Client: What is the target, and where is the site?

Consultant: It is a citrate lyase holo-[acyl-carrier protein] synthase from Bacillota. The site spans its N-terminal helix and nearby strands, loops and helices. All structures and outcomes here are computed from models of the interface, not measured.

Client: The target sequence is: MNNILDAKETIYLIQQRALSDPGIALLQVALNMPGGFSLYPWEQLFLEAVAQVKNCLQHDGIIIHSEEVLYTAVGPYCMLAVRADSFLVKQLMVKLEEQAPHGRLWDLDLLTSQGPVDRATLGRPPRACLVCHESAHVCRKLGHHLPTEIITAAQRIATEVRRGAC

The starting design, a 67-residue minibinder, is: MTEEELKEYKELYEIGEKRDKEQYGEDGYFGKPPVADSFEDPEEYEQMRKDLARYIELKQKYKAAQQ

The predicted pose of the binder on its target:
């Protein structure tokens, strides 16, 4: 039995149903919790991520046409279907990930019927490694850090409190 | 369901397990891998989606053959 594969199948089917309407951009709100969700206050982090995403969309006048929340073997997911310019939505999500105190632990992914809209599509750098600020993908492939280093960095971010600037 | 389709179904299951191990780690960590980014390589992403779509199709055929 592979609960992870079952979760991926469920998520895939939801994506396909939503994206059968080519006017929909599907925004996925998920978490990156190195070492497993039990090491973090993931429920609080997830509810915060969802709230911040919804506030961001509302501020820009983007209507959420549907919302679906799943709790899966690979973590919680909130699926938000919107009708808006996908480049604008992705740009807002990248900015939110960078500005929010816990945003480095959020995976704010945007899918369209033509595929994902990623940071490269916007000319933005890839997500940074939690430890060294190099590309997360490159750093993982080269094995630059011990799992305990990555977990420690992620746990530090999870406890970060926004300082009184904004 | 043909013998070849059953073989393909089992192979796609093993491919999925291998991909999950790479993404979520081998050390027994519960949940996400130590460093994760699901969409960082477009070609790898597209191949994963093709494999998953075919796996789902064959899984439905497998379930139908058991009834």
């Amino acid at each position: 039995m592979n609960n992870i594969l079952d979760a991926k199948e469920t998520i895939y089917l939801i994506q396909q149903r939503a994206l059968s309407d080519p006017g929909i951009a599907l925004l996925q709100v998920a978490l990156n919790m190195p070492g497993g969700f039990s090491l973090y206050p993931w429920e609080q982090l997830f509810l915060e991520a969802v709230a911040q995403v919804k506030n961001c969309l509302q501020h820009d006048g983007i209507i959420i046409h549907s919302e679906e929340v799943l709790y899966t073997a690979v973590g919680p997911y909130c699926m938000l279907a919107v009708r808006a310019d996908s480049f604008l939505v992705k740009q807002l999500m990248v900015k939110l990930e960078e500005q929010a105190p816990h945003g480095r632990l959020w995976d704010l992914d945007l899918l369209t019927s033509q595929g994902p809209v990623d940071r490269a599509t916007l000319g933005r750098p890839p997500r940074a490694c939690l430890v060294c600020h190099e590309s997360a993908h490159v750093c993982r492939k080269l094995g630059h850090h011990l799992p305990t280093e990555i977990i420690t960095a992620a746990q530090r971010i999870a406890t970060e409190v926004r300082r009184g600037a904004c | 369901m043909t013998e070849e389709e059953l073989k393909e179904y089992k192979e796609l299951y093993e491919i999925g397990e291998k991909r999950d191990k790479e993404q979520y780690g081998e050390d027994g960590y519960f949940g996400k891998p130590p460093v994760a980014d699901s969409f960082e390589d477009p070609e790898e992403y597209e191949q994963m989606r093709k494999d998953l779509a075919r796996y789902i199709e064959l899984k439905q055929k497998y379930k139908a053959a058991q009834q």

Each step makes swaps in the incumbent, the best binder so far. First, are Tyr29 to Val, Tyr45 to Phe and Lys59 to Leu together beneficial, detrimental or neutral?

Consultant: Predicted to be strongly detrimental. Originally, Tyr29 rests on the target's Gly35, Pro147 and Ile151, Tyr45 on its Pro116, and Lys59 forms salt bridges with its Asp6 and Glu9. Leucine cannot pair with acids, but the variant has no reliable pose, and no single swap can be blamed.

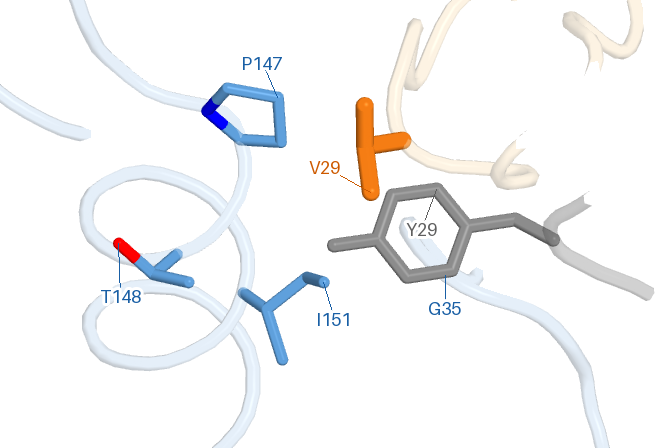
Tyr29 to Val, overlaid on the earlier pose near Gly35, Pro147, Thr148 and Ile151, with the old side chain gray, the new orange and target residues blue. Here and below, any dashes link polar atoms that lie close in one sampled model; only those that persist from model to model count as bonds in the text.

Client: What happens to binding with Gly16 to Ala?

Consultant: It likely goes up. Glycine, in the binder's first helix, has no steady contact, whereas alanine meets the target's Leu5. The methyl group plausibly adds hydrophobic contact and steadies the helix. Ala16 joins the incumbent.

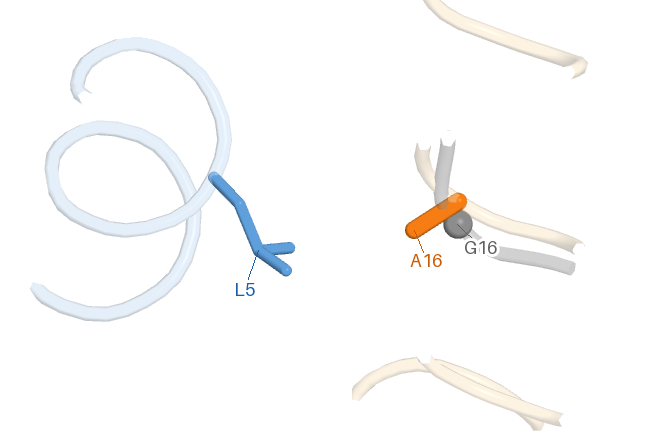
Gly16 to Ala, beside the target's Leu5.

Client: Does combining Asp20 to Glu, Ala36 to Gly and Glu44 to Asp gain or lose affinity?

Consultant: It loses a great deal in the prediction. The longer Glu20 keeps aspartate's contact with the target's Ile4 and salt bridge to Lys8, but drops its hydrogen bond to Asn2. Gly36 only grazes the target's Asp109, and position 44 stays unengaged. The pose also moves, and the causes cannot be separated.

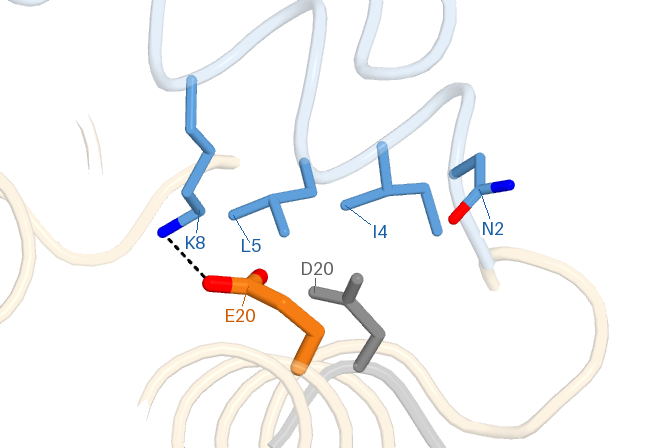
Asp20 to Glu, with the target's Asn2, Ile4, Leu5 and Lys8.

Client: How would you label Gly25 to Phe?

Consultant: Neutral, as modelled. Neither residue, in the first helix, makes steady contact with the target, so the ring apparently has little to offer. Gly25 stays.

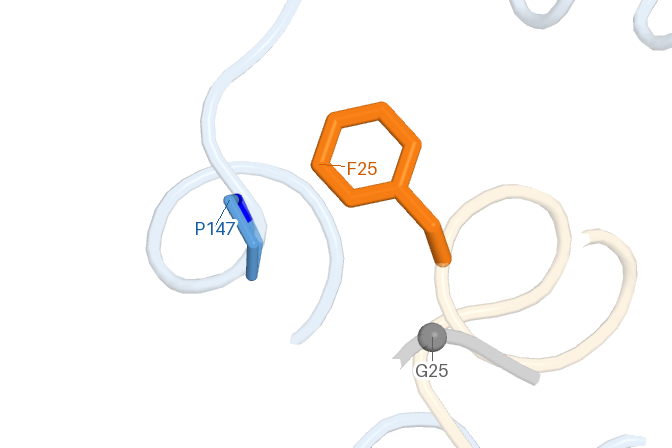
Gly25 to Phe near the target's Pro147, with the old binder overlaid on the new pose.

Client: Where does binding go with Leu52 to Phe?

Consultant: Probably down. Leucine, in the second helix, lies against the target's Lys8 and Tyr12. Phenylalanine also reaches Glu9, but the binder's Pro34 loses the target's Lys8, and its Arg49 loses Tyr12. The ring may crowd its neighbours, so Leu52 stays.

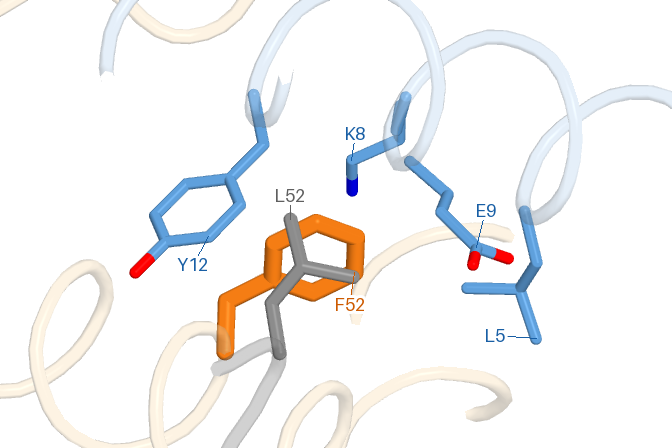
Leu52 to Phe, with the target's Leu5, Lys8, Glu9 and Tyr12.

Client: Is affinity gained or lost with Tyr29 to Phe?

Consultant: Neither, by the prediction. This loop residue keeps its backbone hydrogen bond to the target's Gly35, and the new ring settles against Gly35, Pro147 and Ile151. The hydroxyl seems dispensable in this pose, but the incumbent keeps tyrosine.

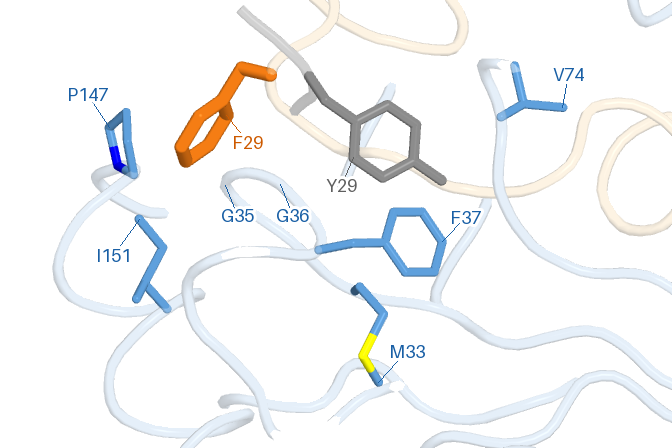
Tyr29 to Phe, with target residues including Gly35, Pro147 and Ile151.

Client: What is the verdict on Pro33 to Tyr, Phe39 to Trp and Leu52 to Trp?

Consultant: Severely detrimental in the model. Beforehand, Pro33 touches the target's Tyr77, Leu52 touches its Lys8 and Tyr12, and Phe39 has no steady partner. Afterwards, no dependable pose emerges. Crowding at 52 would fit the phenylalanine result, though all three swaps add bulk.

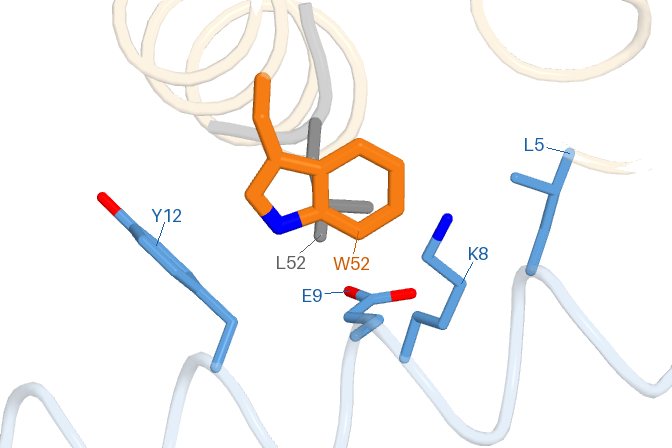
Leu52 to Trp, with the target's Leu5, Lys8, Glu9 and Tyr12.

Client: What does Arg49 to Ile do to binding?

Consultant: It likely stays put. Isoleucine preserves this second-helix position's contact with the target's Tyr12 but gives up the hydrogen bond to Gln15, suggesting that bond is not essential. Arg49 remains.

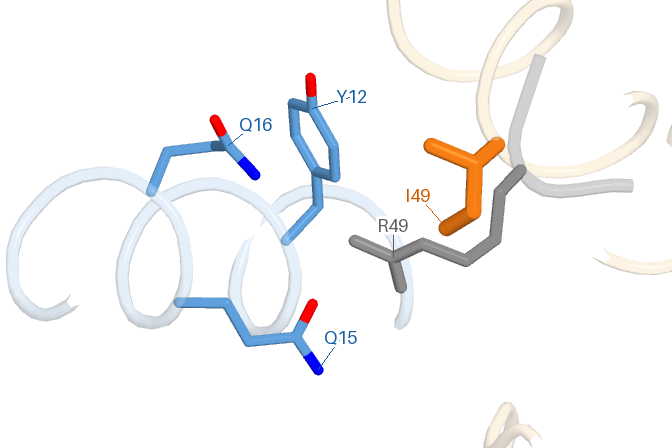
Arg49 to Ile, with the target's Tyr12, Gln15 and Gln16.

Client: Does Asp41 to Tyr gain or lose affinity?

Consultant: No real change is expected. This loop position has no lasting target contact with either side chain, and the incumbent stands.

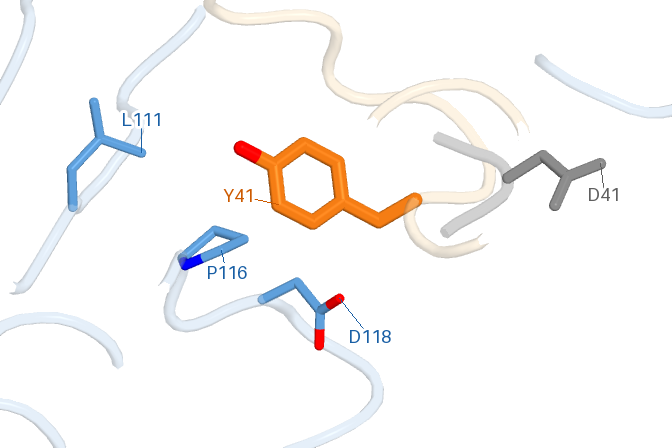
Asp41 to Tyr near the target's Leu111, Pro116 and Asp118, with the old binder overlaid on the new pose.

Client: Which label fits Val35 to Ser?

Consultant: Beneficial, as predicted. In the loop, valine merely brushes the target's Gln28 and Tyr77. Serine hydrogen-bonds to its Asp107 and touches Asp109, so a small hydroxyl seems to suit this acidic patch. The binder's Asp37 also escapes the like charge of Asp109 and meets the target's Arg119. Ser35 is carried forward.

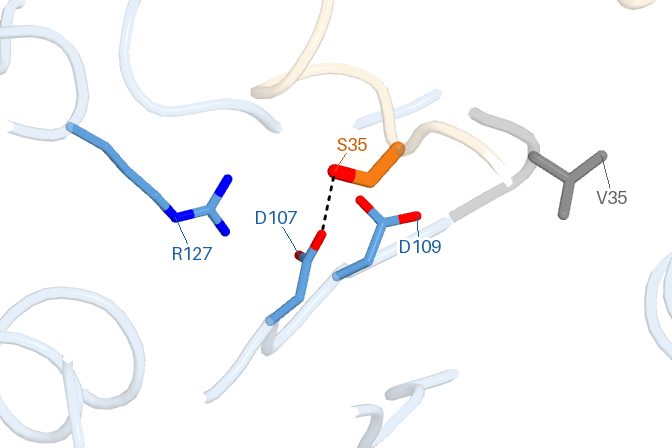
Val35 to Ser near the target's Asp107, Asp109 and Arg127, with the old binder overlaid on the new pose.

Client: How does binding respond to Glu17 to Gln, Pro33 to Met and Tyr45 to Val?

Consultant: It probably holds level. Met33 keeps proline's contacts with the target's Lys8 and Tyr77, trades Val74 for Ile11 and Tyr12, and adds a backbone hydrogen bond to Tyr77. Position 45 loses the target's Pro116, and position 17 its faint touch on Asn2. The pose moves, and gains may offset losses. None of these is kept.

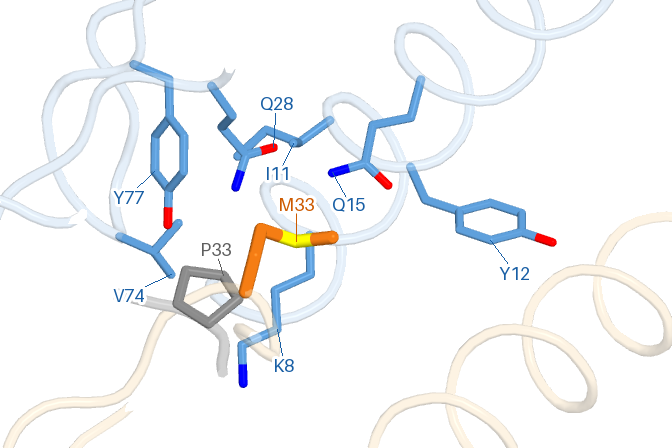
Pro33 to Met, with target residues including Lys8, Ile11, Tyr12, Val74 and Tyr77.

Client: Do Asp20 to Asn, Lys21 to Gln and Gly25 to Phe gain or lose affinity?

Consultant: Together they gain predicted affinity. Position 20 exchanges its salt bridge to the target's Lys8 for a hydrogen bond and leaves Ile4. Positions 21 and 25 still have no steady partners. Elsewhere, the binder's Glu17 bonds to the target's Asn2, Glu26 pairs with Arg140, and Asp27 makes a backbone bond to Gly35. Phe25 alone was neutral earlier, but that does not isolate the cause here. All three enter the incumbent.

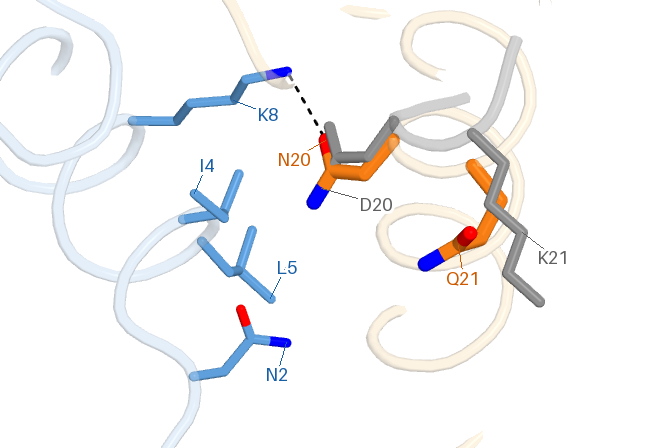
Asp20 to Asn and Lys21 to Gln, with the target's Asn2, Ile4, Leu5 and Lys8.

Client: How do you class Gly31 to Met?

Consultant: Detrimental, as computed. Glycine skims the target's Lys8 and Val74, whereas methionine lies against its Asn32. Meanwhile, the binder's Asp27 and Tyr29 lose their bonds to the target backbone at Gly35 and Met33. The loop may need glycine's flexibility, and Gly31 stays.

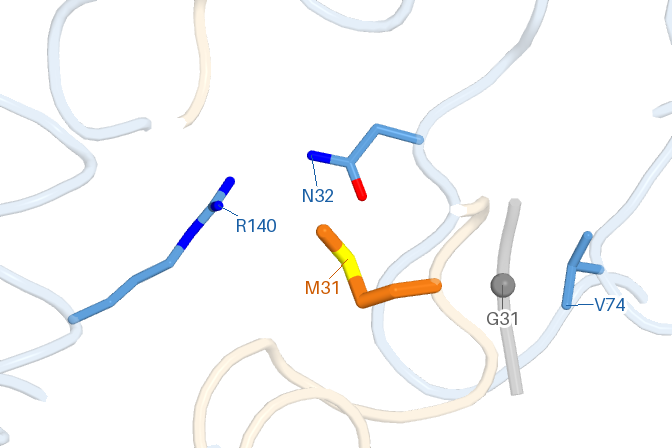
Gly31 to Met, with the target's Asn32, Val74 and Arg140.

Client: What happens to binding with Tyr29 to Phe on this incumbent?

Consultant: It likely falls. Tyrosine now hydrogen-bonds to the backbone of the target's Met33 and nestles against Met33, Pro34, Gly36 and Phe37. Phenylalanine hardly reaches even Asn32. The once-neutral swap probably costs something because the hydroxyl has since found a partner. Tyr29 stays.

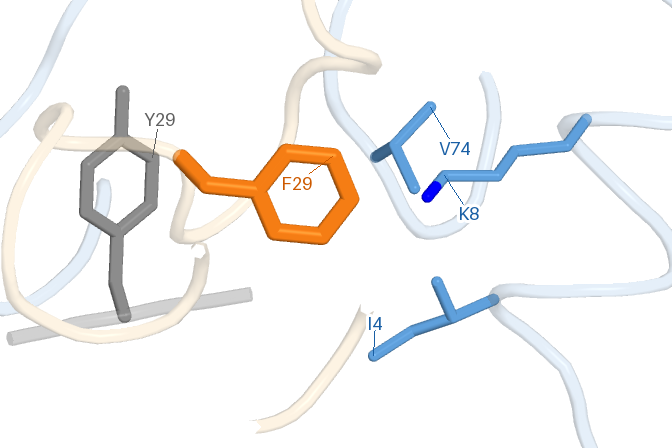
Tyr29 to Phe near the target's Ile4, Lys8 and Val74, with the old binder overlaid on the new pose.

Client: Is Tyr55 to Phe a gain or a loss?

Consultant: A large predicted loss. Either ring, on the second helix, rests on the target's Leu5, so local contacts do not explain it. Farther away, the binder's Glu26, Asp27 and Tyr29 lose their links to the target's Arg140, Gly35 and Met33. Tyr55 is retained.

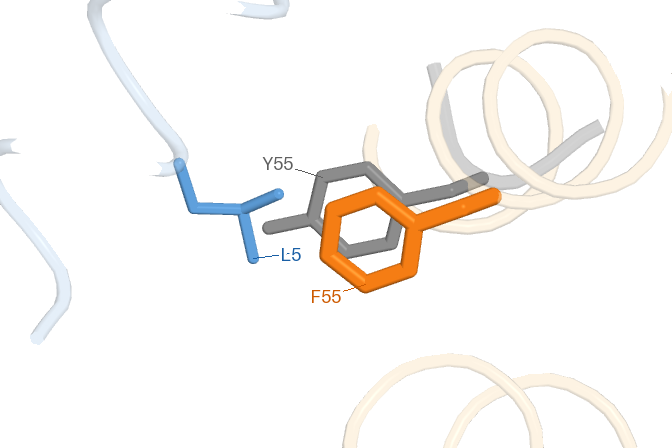
Tyr55 to Phe, beside the target's Leu5.

Client: Beneficial, detrimental or neutral for Phe39 to Met?

Consultant: Detrimental in the model. Phenylalanine only grazes the target's His137, while methionine makes a backbone hydrogen bond to it. Yet the same three links from the binder's Glu26, Asp27 and Tyr29 disappear. Perhaps the ring helps shape the loop. Phe39 stays.

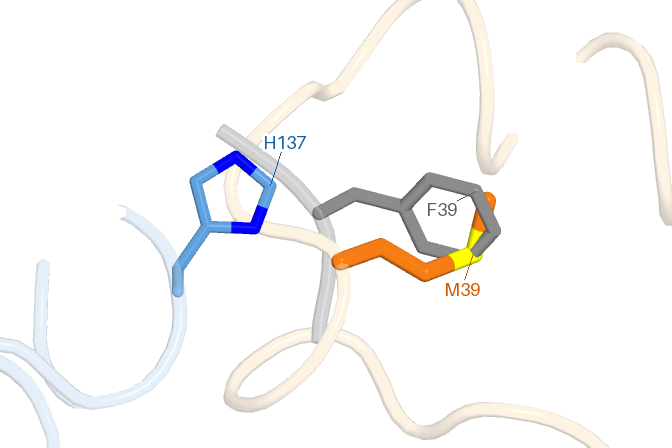
Phe39 to Met, beside the target's His137.

Client: Which design comes out best?

Consultant: The one carrying Ala16, Asn20, Gln21, Phe25 and Ser35. Its predicted binding is far better than the starting design's, and its interface is confidently modelled.

Its sequence is: MTEEELKEYKELYEIAEKRNQEQYFEDGYFGKPPSADSFEDPEEYEQMRKDLARYIELKQKYKAAQQ

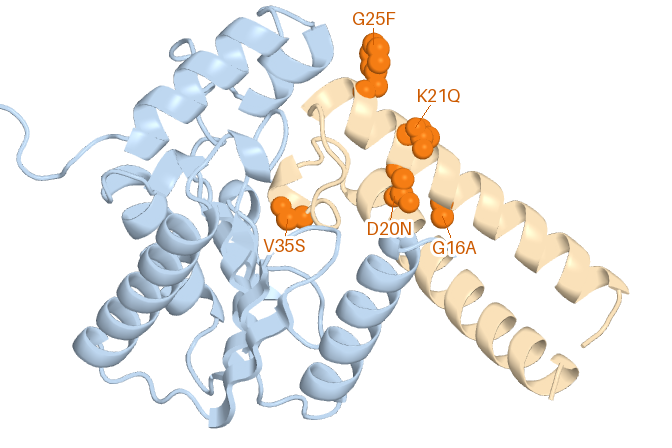
The final complex, with the target pale blue, the binder pale orange and side chains that differ from the start as orange spheres.

Client: What does this target want from a binder?

Consultant: Along the target's N-terminal helix, the predictions favor nonpolar contact on Leu5, from the binder's Tyr13, Ala16 and Tyr55, and on Tyr12, from Leu52, Ala53 and Ile56. Polar partners surround these: the binder's Asn20 and Gln23 bond to the target's Lys8, and Lys59 pairs with Asp6 and Glu9.

In and near the binder's loop, they favor tyrosine at 29 for the target's Met33 backbone, and small, polar Ser35 with positive Lys32 at the target's Asp107 and Asp109. Acidic side chains meet the target's basic ones: Glu26 and Asp27 at Arg140, and Asp37 at Lys90 and Arg127.

They disfavor a bulky ring at binder position 52, methionine at 31 or 39, and removing the hydroxyl from Tyr55 or, in the final pose, Tyr29. Several of these swaps add a local contact while breaking others, so judge each by the whole interface.